Mutating a minibinder against an S4 domain-containing protein

The target is an S4 domain-containing protein from Aneurinibacillus thermoaerophilus.

Target sequence: MNILAVLTQTGMCPTHGEARRMVFQGAVKVDKELTNNPDLRLQDGIYEVSVGIKKNCILKICGGQLASFFPRKAGR

Starting binder: SPPSSPAEIEDALWKVALALEVIIWNYRNGLRIDIRQARAAVEEGRSLARRAPPGSPNARRVRRLVRIVERHIREAESQ

The two are predicted to dock like this:
């Protein structure tokens, strides 16, 4: 599943364009690793994805689609 | 293949913690959980925690999450 679709479908970014800018700006991390590749594709699995310091989400990708996600509260 | 180095064990602990958190969130939000899958995640978490270095924060976190998921399994089976 493409990273920009992840960011928009989880609501962490309101638009595809904002998602793309955040990736290029180095604001996006997947499993604590920064990515600046807007064409990154996530395989099926469970990930932590963040945008900046405030937005953090745990998500599951199944069959190439977003199966579930939830925001992570501080201290969890 | 299973993790073999201390660093690989820590990464696996961090990753299994995410899986346990998904199960907990789904259960607390009224979604059905797959009891067999939840038990498998619990067993994986316990196995990794036994192999972790002393004082590992990730191992402590996984042990805590395992206790919560085990409680949720018991609650789901008693319904």
């Amino acid at each position: 599943m493409n990273i920009l679709a992840v960011l928009t479908q989880t609501g962490m970014c309101p638009t595809h364009g904002e998602a793309r800018r955040m990736v290029f700006q180095g604001a996006v991390k997947v499993d604590k690793e920064l990515t600046n590749n807007p064409d990154l594709r996530l395989q099926d699995g469970i990930y932590e994805v963040s945008v900046g310091i405030k937005k953090n989400c745990i998500l599951k990708i199944c069959g190439g689609q977003l199966a579930s996600f939830f925001p992570r509260k501080a201290g969890r | 293949s299973p993790p073999s180095s201390p660093a690989e064990i820590e990464d696996a602990l961090w990753k299994v913690a995410l899986a346990l958190e998904v199960i907990i969130w789904n259960y607390r939000n009224g979604l059905r959980i797959d009891i067999r899958q939840a038990r498998a995640a619990v067993e994986e978490g316990r196995s990794l925690a036994r192999r972790a270095p002393p004082g590992s924060p990730n191992a402590r976190r996984v042990r805590r999450l395992v206790r919560i998921v085990e409680r949720h399994i018991r609650e789901a089976e008693s319904q």

Every structure and binding outcome here is computed; none is measured.

1. Problem. The starting binder is our reference until a design improves on it. Its Glu21, in helix 1, lies against target Ile58 and forms a salt bridge with Arg72; its Gln37, in helix 2, grazes target Lys60. Label Glu21Asp+Gln37Lys as a predicted gain, loss or neutral change in binding. Solution. Loss. No reliable binding mode emerges. Aspartate may be too short, or lysine may repel Lys60.

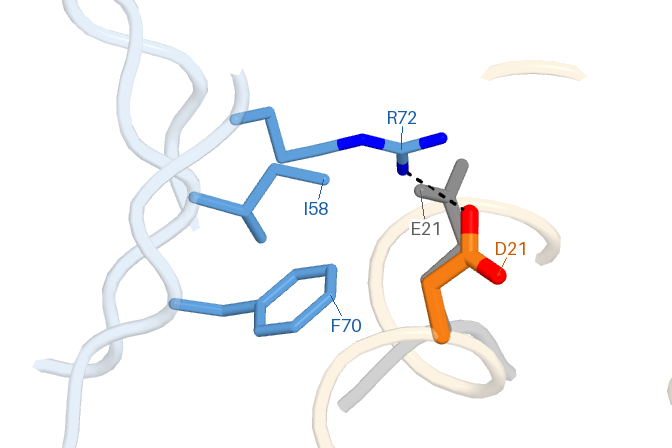
Glu21Asp, with the old side chain gray, the new one orange, and target Ile58, Phe70 and Arg72 blue. Throughout, dashed lines are the polar contacts of just the one model drawn; the description keeps to bonds found in a majority of the models.

2. Problem. In helix 1, binder Leu18 nestles against target Tyr47, Glu48 and Ile58, while binder Ala19 brushes target Ile46. Which is predicted to bind more tightly, Leu18Val+Ala19Val or the reference? Solution. The reference. The variant's placement is uncertain. Valine reaches less far than leucine and suits helices less well, so either mutation could be responsible.

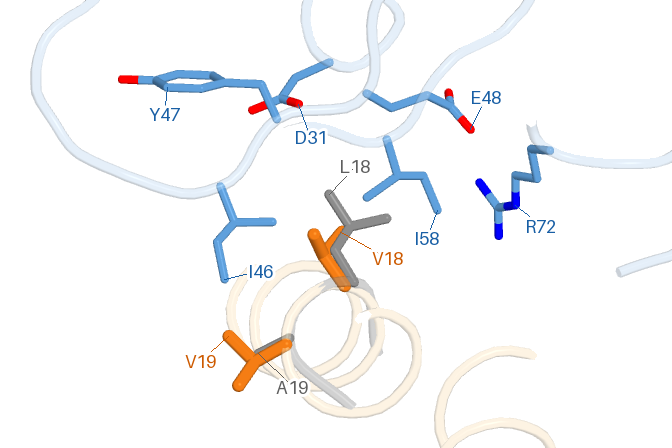
Leu18Val+Ala19Val overlaid on the reference pose, near target Ile46, Tyr47, Glu48 and Ile58.

3. Problem. Binder Leu18 covers the target's Tyr47, Glu48 and Ile58 patch, and Trp25, further along helix 1, rests on target Phe70. Is Leu18Pro+Trp25Arg expected to strengthen binding? Solution. No, it probably weakens it. The complex is poorly defined. Proline may disrupt the helix, though arginine's effect cannot be separated out.

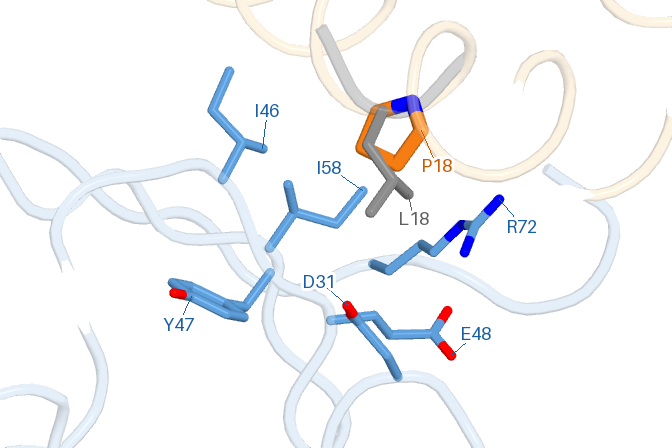
Leu18Pro overlaid on the reference pose, near target Tyr47, Glu48 and Ile58.

4. Problem. Binder Trp14, in helix 1, lies against target Asp31, Lys32 and Glu48, and binder Trp25 against target Phe70. Is Trp14Tyr+Trp25Gly modelled as a stronger or weaker binder than the reference? Solution. Stronger, and it becomes the reference. Tyr14 keeps the Asp31 and Lys32 contacts and hydrogen-bonds to Glu48, while Gly25 hardly reaches Phe70. Binder Lys15 loses its hydrogen bond to the target's Ile46 backbone, and binder Glu21 its salt bridge. Tyrosine's hydroxyl may suit this charged patch, but neither mutation can be credited alone.

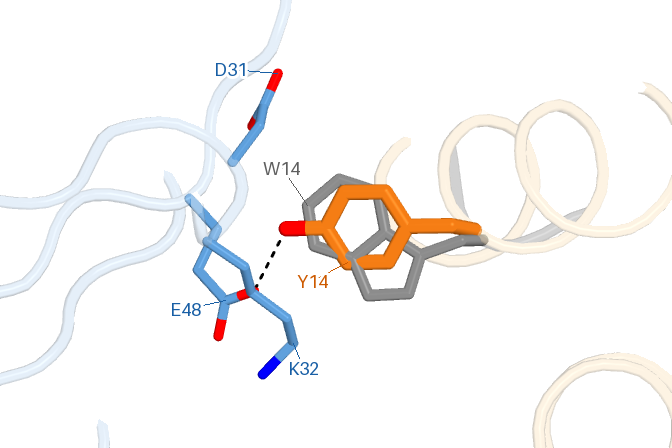
Trp14Tyr beside target Asp31, Lys32 and Glu48.

5. Problem. Binder Glu21 still leans on target Ile58. Does Glu21Pro strengthen or weaken the predicted complex? Solution. It weakens it greatly, leaving no dependable pose. Proline lacks the backbone hydrogen that helices rely on and probably distorts helix 1.

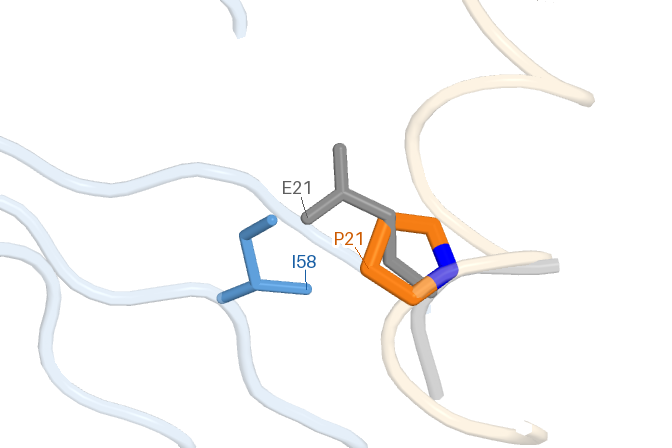
Glu21Pro overlaid on the reference pose, near target Ile58.

6. Problem. Binder Leu18 sits on target Tyr47, Glu48 and Ile58; binder Gly25 skims target Phe70. Label Leu18Glu+Gly25Ala as a predicted gain, loss or neutral change. Solution. A large loss. The binder cannot be placed reliably. A likely cause is the negative charge pressed into a largely nonpolar patch beside Glu48, though alanine is not tested alone.

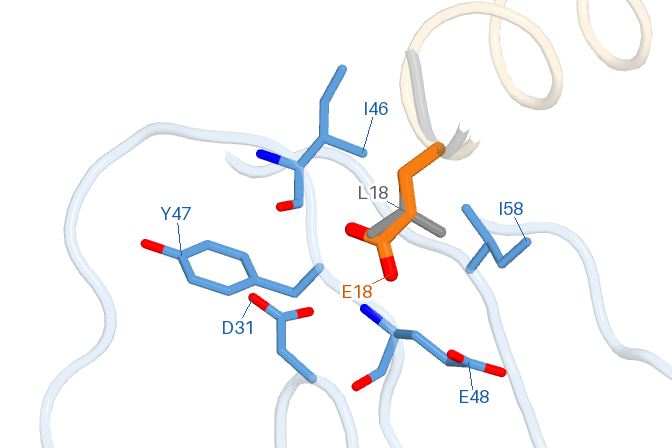
Leu18Glu overlaid on the reference pose, near target Tyr47, Glu48 and Ile58.

7. Problem. Arg32, in a binder loop, has no lasting contact with the target. Which is computed to bind more tightly, Arg32Pro or the reference? Solution. The reference, by far. The variant has no clear binding mode, which direct contacts do not explain. Proline may reshape the loop and shift the helices.

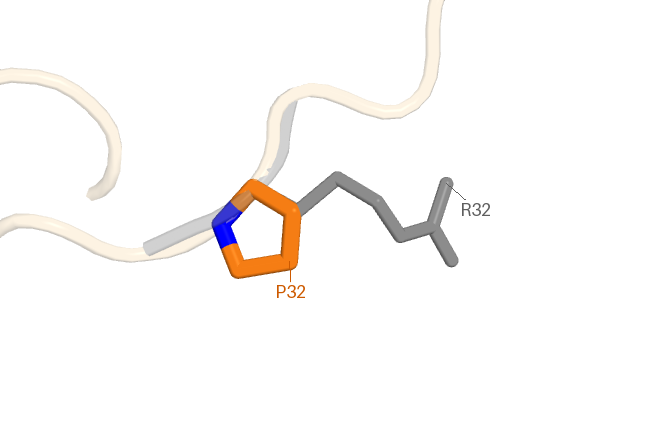
Arg32Pro overlaid on the reference pose, with no target residue close enough to draw.

8. Problem. Binder Ala19 just reaches target Ile46, and Asn26, also in helix 1, grazes target Ser68 and Phe70. Is Ala19Phe+Asn26Val expected to strengthen binding? Solution. No, it probably weakens it sharply. The pose becomes uncertain. Phenylalanine may be too bulky here, or valine may fit poorly at 26.

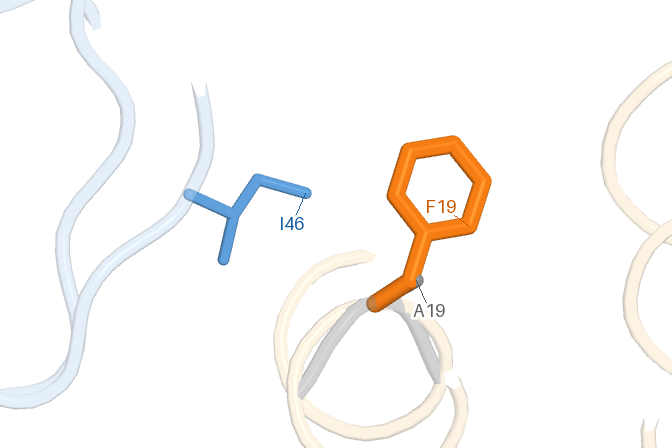
Ala19Phe overlaid on the reference pose, near target Ile46.

9. Problem. Binder Val22, in helix 1, contacts target Ile46 and Phe70. Is Val22Leu predicted to be a stronger or weaker binder than the reference? Solution. Stronger, so it is carried forward. Leu22 settles against target Ile58, Phe69 and Phe70, and the binder regains its Lys15 hydrogen bond and Glu21 salt bridge. The longer side chain probably fits these hydrophobic strand residues more snugly.

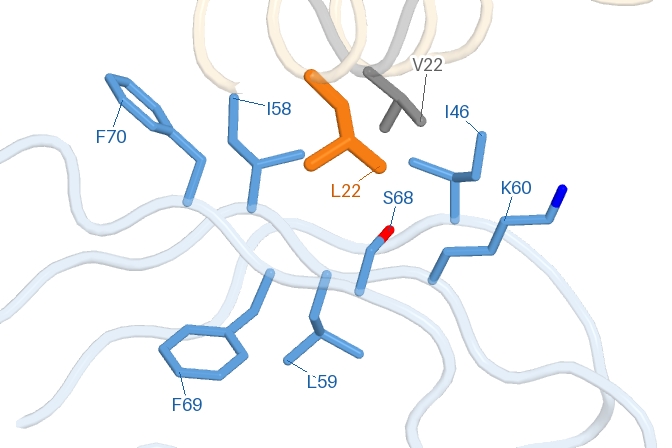
Val22Leu among target Ile46, Ile58, Phe69 and Phe70.

10. Problem. Binder Asn26 lightly touches target Ser68, Phe69 and Phe70. Does Asn26His strengthen or weaken the modelled complex? Solution. It weakens it. Binder His26 and Asn29 now press on Phe70, while binder Leu22 trades Phe69 for target Ile46. The added contacts may pull Leu22 from a better seat.

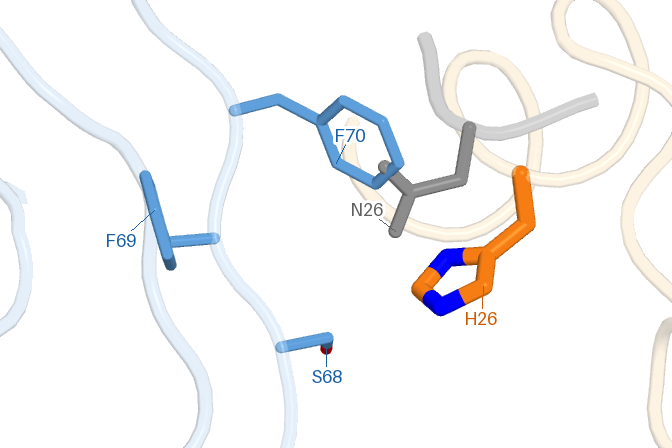
Asn26His beside target Ser68, Phe69 and Phe70.

11. Problem. Binder Tyr14 touches target Asp31 and Lys32 and hydrogen-bonds to Glu48; binder Glu21 meets target Ile58 and pairs with Arg72. Label Tyr14Gln+Glu21Leu as a predicted gain, loss or neutral change. Solution. A large loss, with no trustworthy pose. Removing the ring, the negative charge or both may be the cause.

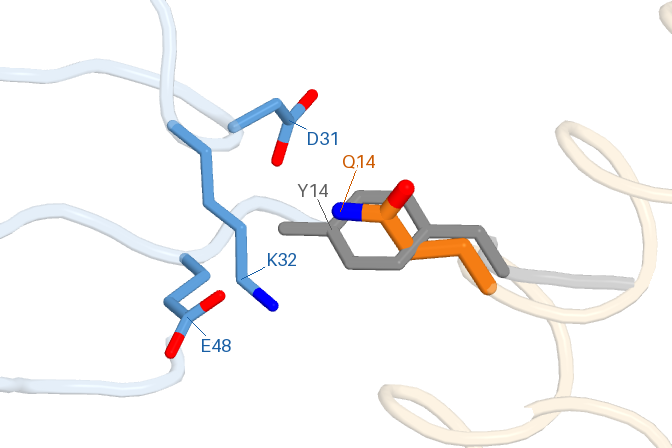
Tyr14Gln beside target Asp31, Lys32 and Glu48.

12. Problem. Binder Leu18 covers target Tyr47, Glu48 and Ile58, and binder Leu22 covers target Ile58, Phe69 and Phe70. Which is predicted to bind more tightly, Leu18Ala+Leu22Met or the reference? Solution. The reference, by a wide margin. The variant docks ambiguously. Alanine probably leaves a gap in the interface, and flexible methionine may add to the cost.

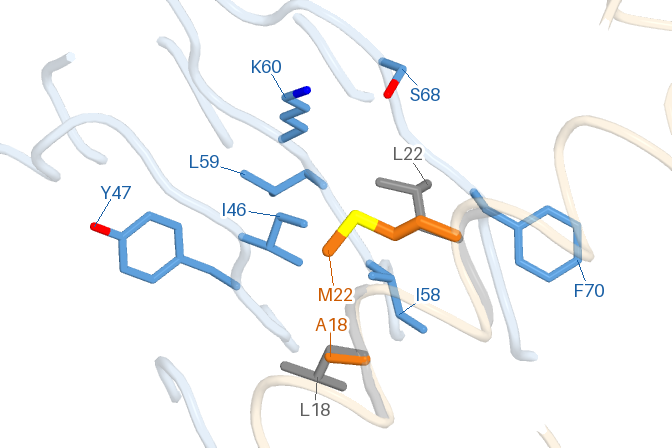
Leu18Ala+Leu22Met overlaid on the reference pose, near target Ile46, Tyr47, Ile58 and Phe70.

13. Problem. Binder Arg61, in helix 3, sits near another positive charge, target Arg72. Is Arg61Tyr expected to strengthen binding? Solution. No, it probably weakens it severely. No convincing complex emerges, although an apparent repulsion is gone. The contacts do not explain this; Arg61 may support the binder's own fold.

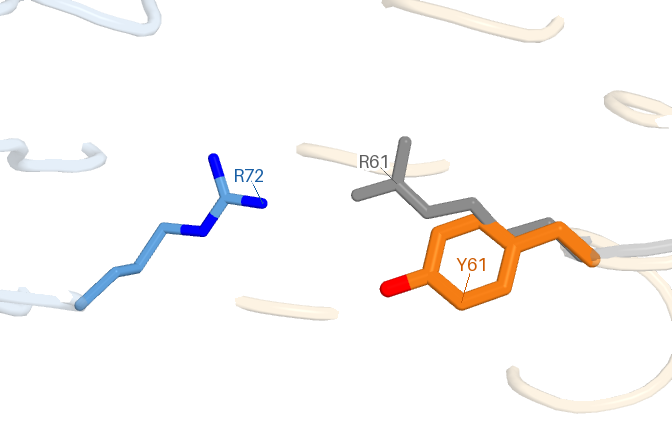
Arg61Tyr overlaid on the reference pose, near target Arg72.

14. Problem. Binder Leu18 rests on target Tyr47, Glu48 and Ile58, with binder Ala19 skimming target Ile46. Is Leu18Tyr+Ala19Lys modelled as a stronger or weaker binder than the reference? Solution. Much weaker, and its placement is unresolved. Tyrosine may crowd the strands, or lysine's charge may be unwelcome beside Ile46.

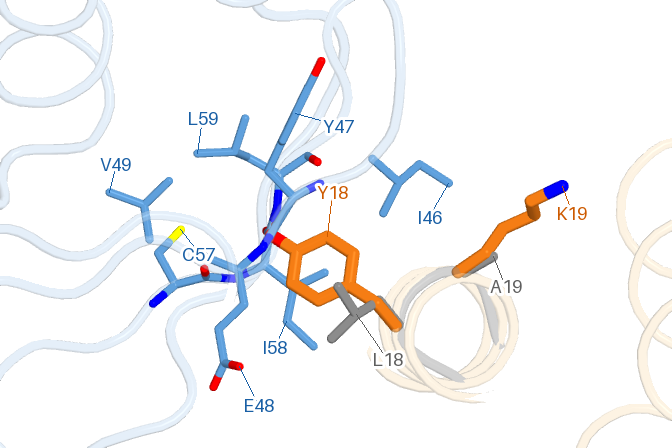
Leu18Tyr+Ala19Lys overlaid on the reference pose, near target Ile46, Tyr47, Glu48 and Ile58.

15. Problem. Binder Tyr14 engages target Asp31, Lys32 and Glu48, while binder Asn26 brushes target Ser68, Phe69 and Phe70. Does Tyr14Arg+Asn26His strengthen or weaken the predicted complex? Solution. It weakens it greatly. Arg14 forms a salt bridge with Asp31 but gives up Lys32 and Glu48. His26 hydrogen-bonds to the Phe69 backbone and lies against Phe70. Target Ile46 gains contact with binder Leu18 but loses its hydrogen bond to binder Lys15. Since Asn26His alone costs less, arginine probably replaces tyrosine poorly despite the new charge pair.

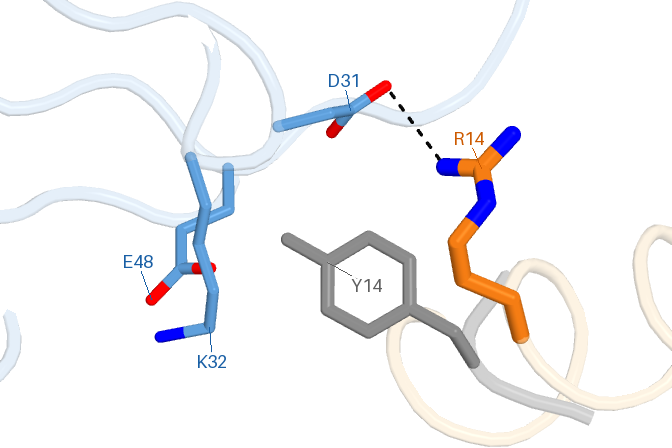
Tyr14Arg beside target Asp31, Lys32 and Glu48.

16. Problem. Binder Glu21 touches target Ile58 and bridges to Arg72. Label Glu21Tyr as a predicted gain, loss or neutral change. Solution. A large loss. Tyr21 lies against both residues without the salt bridge, and binder Leu22 shifts from target Phe69 to Ile46. A neutral ring apparently cannot stand in for the carboxylate.

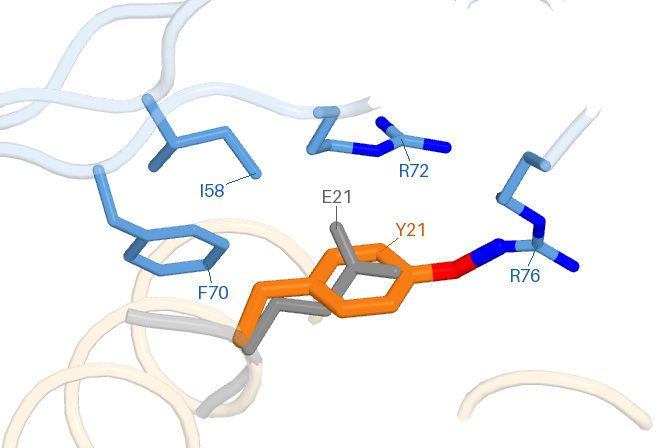
Glu21Tyr beside target Ile58, Phe70, Arg72 and Arg76.

17. Problem. Binder Leu22 contacts target Ile58, Phe69 and Phe70, and binder Arg61 lies near target Arg72. Which is computed to bind more tightly, Leu22Phe+Arg61Gln or the reference? Solution. The reference, by far. Phe22 spreads over target Ile46, Ile58, Lys60, Ser68 and Phe70, Gln61 makes no persistent contact, and binder Lys15 loses its hydrogen bond to Ile46. The ring may wedge the helix out of position, or losing Arg61 may again be costly.

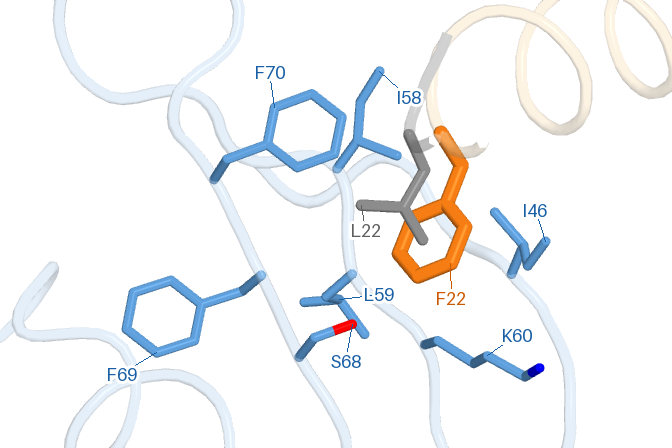
Leu22Phe among target Ile46, Ile58, Lys60, Ser68, Phe69 and Phe70.

18. Problem. Binder Ala19 scarcely reaches target Ile46, and binder Gln37 only grazes target Lys60. Is Ala19Leu+Gln37Glu expected to strengthen binding? Solution. Yes, likely, and it becomes the reference. Leu19 rests on Ile46, and Glu37 forms a salt bridge with Lys60. Binder Glu21 adds packing against target Arg72, while binder Tyr14 lets go of target Lys32. Hydrophobic contact and charge pairing may both help, but their shares are unknown.

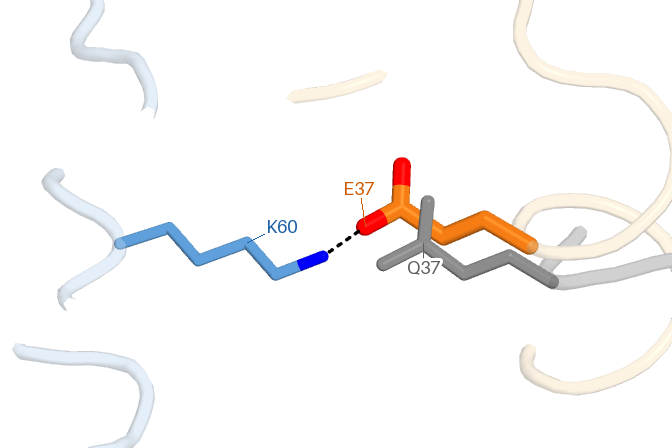
Gln37Glu beside target Lys60.

The best design carries Trp14Tyr+Ala19Leu+Val22Leu+Trp25Gly+Gln37Glu and is predicted to bind far better than the starting binder.

Final sequence: SPPSSPAEIEDALYKVALLLELIIGNYRNGLRIDIREARAAVEEGRSLARRAPPGSPNARRVRRLVRIVERHIREAESQ

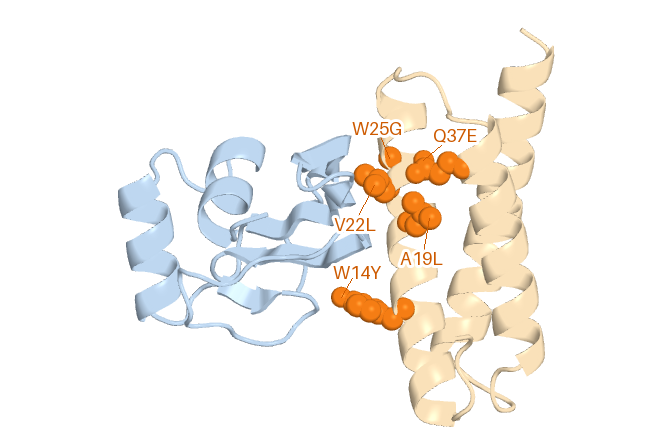
The final complex, with the target pale blue, the binder pale orange and side chains that differ from the start as orange spheres.

What does this target want from a binder? The predictions favor a helix that lays leucines 18, 19 and 22 across the target's strands, over Ile46, Tyr47, Ile58, Phe69 and Phe70. Leu22 is the only gain shown in isolation. Every design replacing Leu18 fares worse, though each also carries another mutation.

Around this core, they favor matched polar partners: binder Tyr14 with target Glu48, binder Lys15 with target Asp31 and the Ile46 backbone, binder Glu21 with target Arg72, and binder Glu37 with target Lys60. Binder position 25 can do without a large side chain, at least alongside Tyr14.

In the binder, the predictions disfavor proline in helix 1 or at loop position 32, histidine at 26, and the replacements tried for Glu21 and Arg61. Paired mutations also caution, less firmly, against aromatic rings at 18, 19 or 22 and charges at 18 or 19.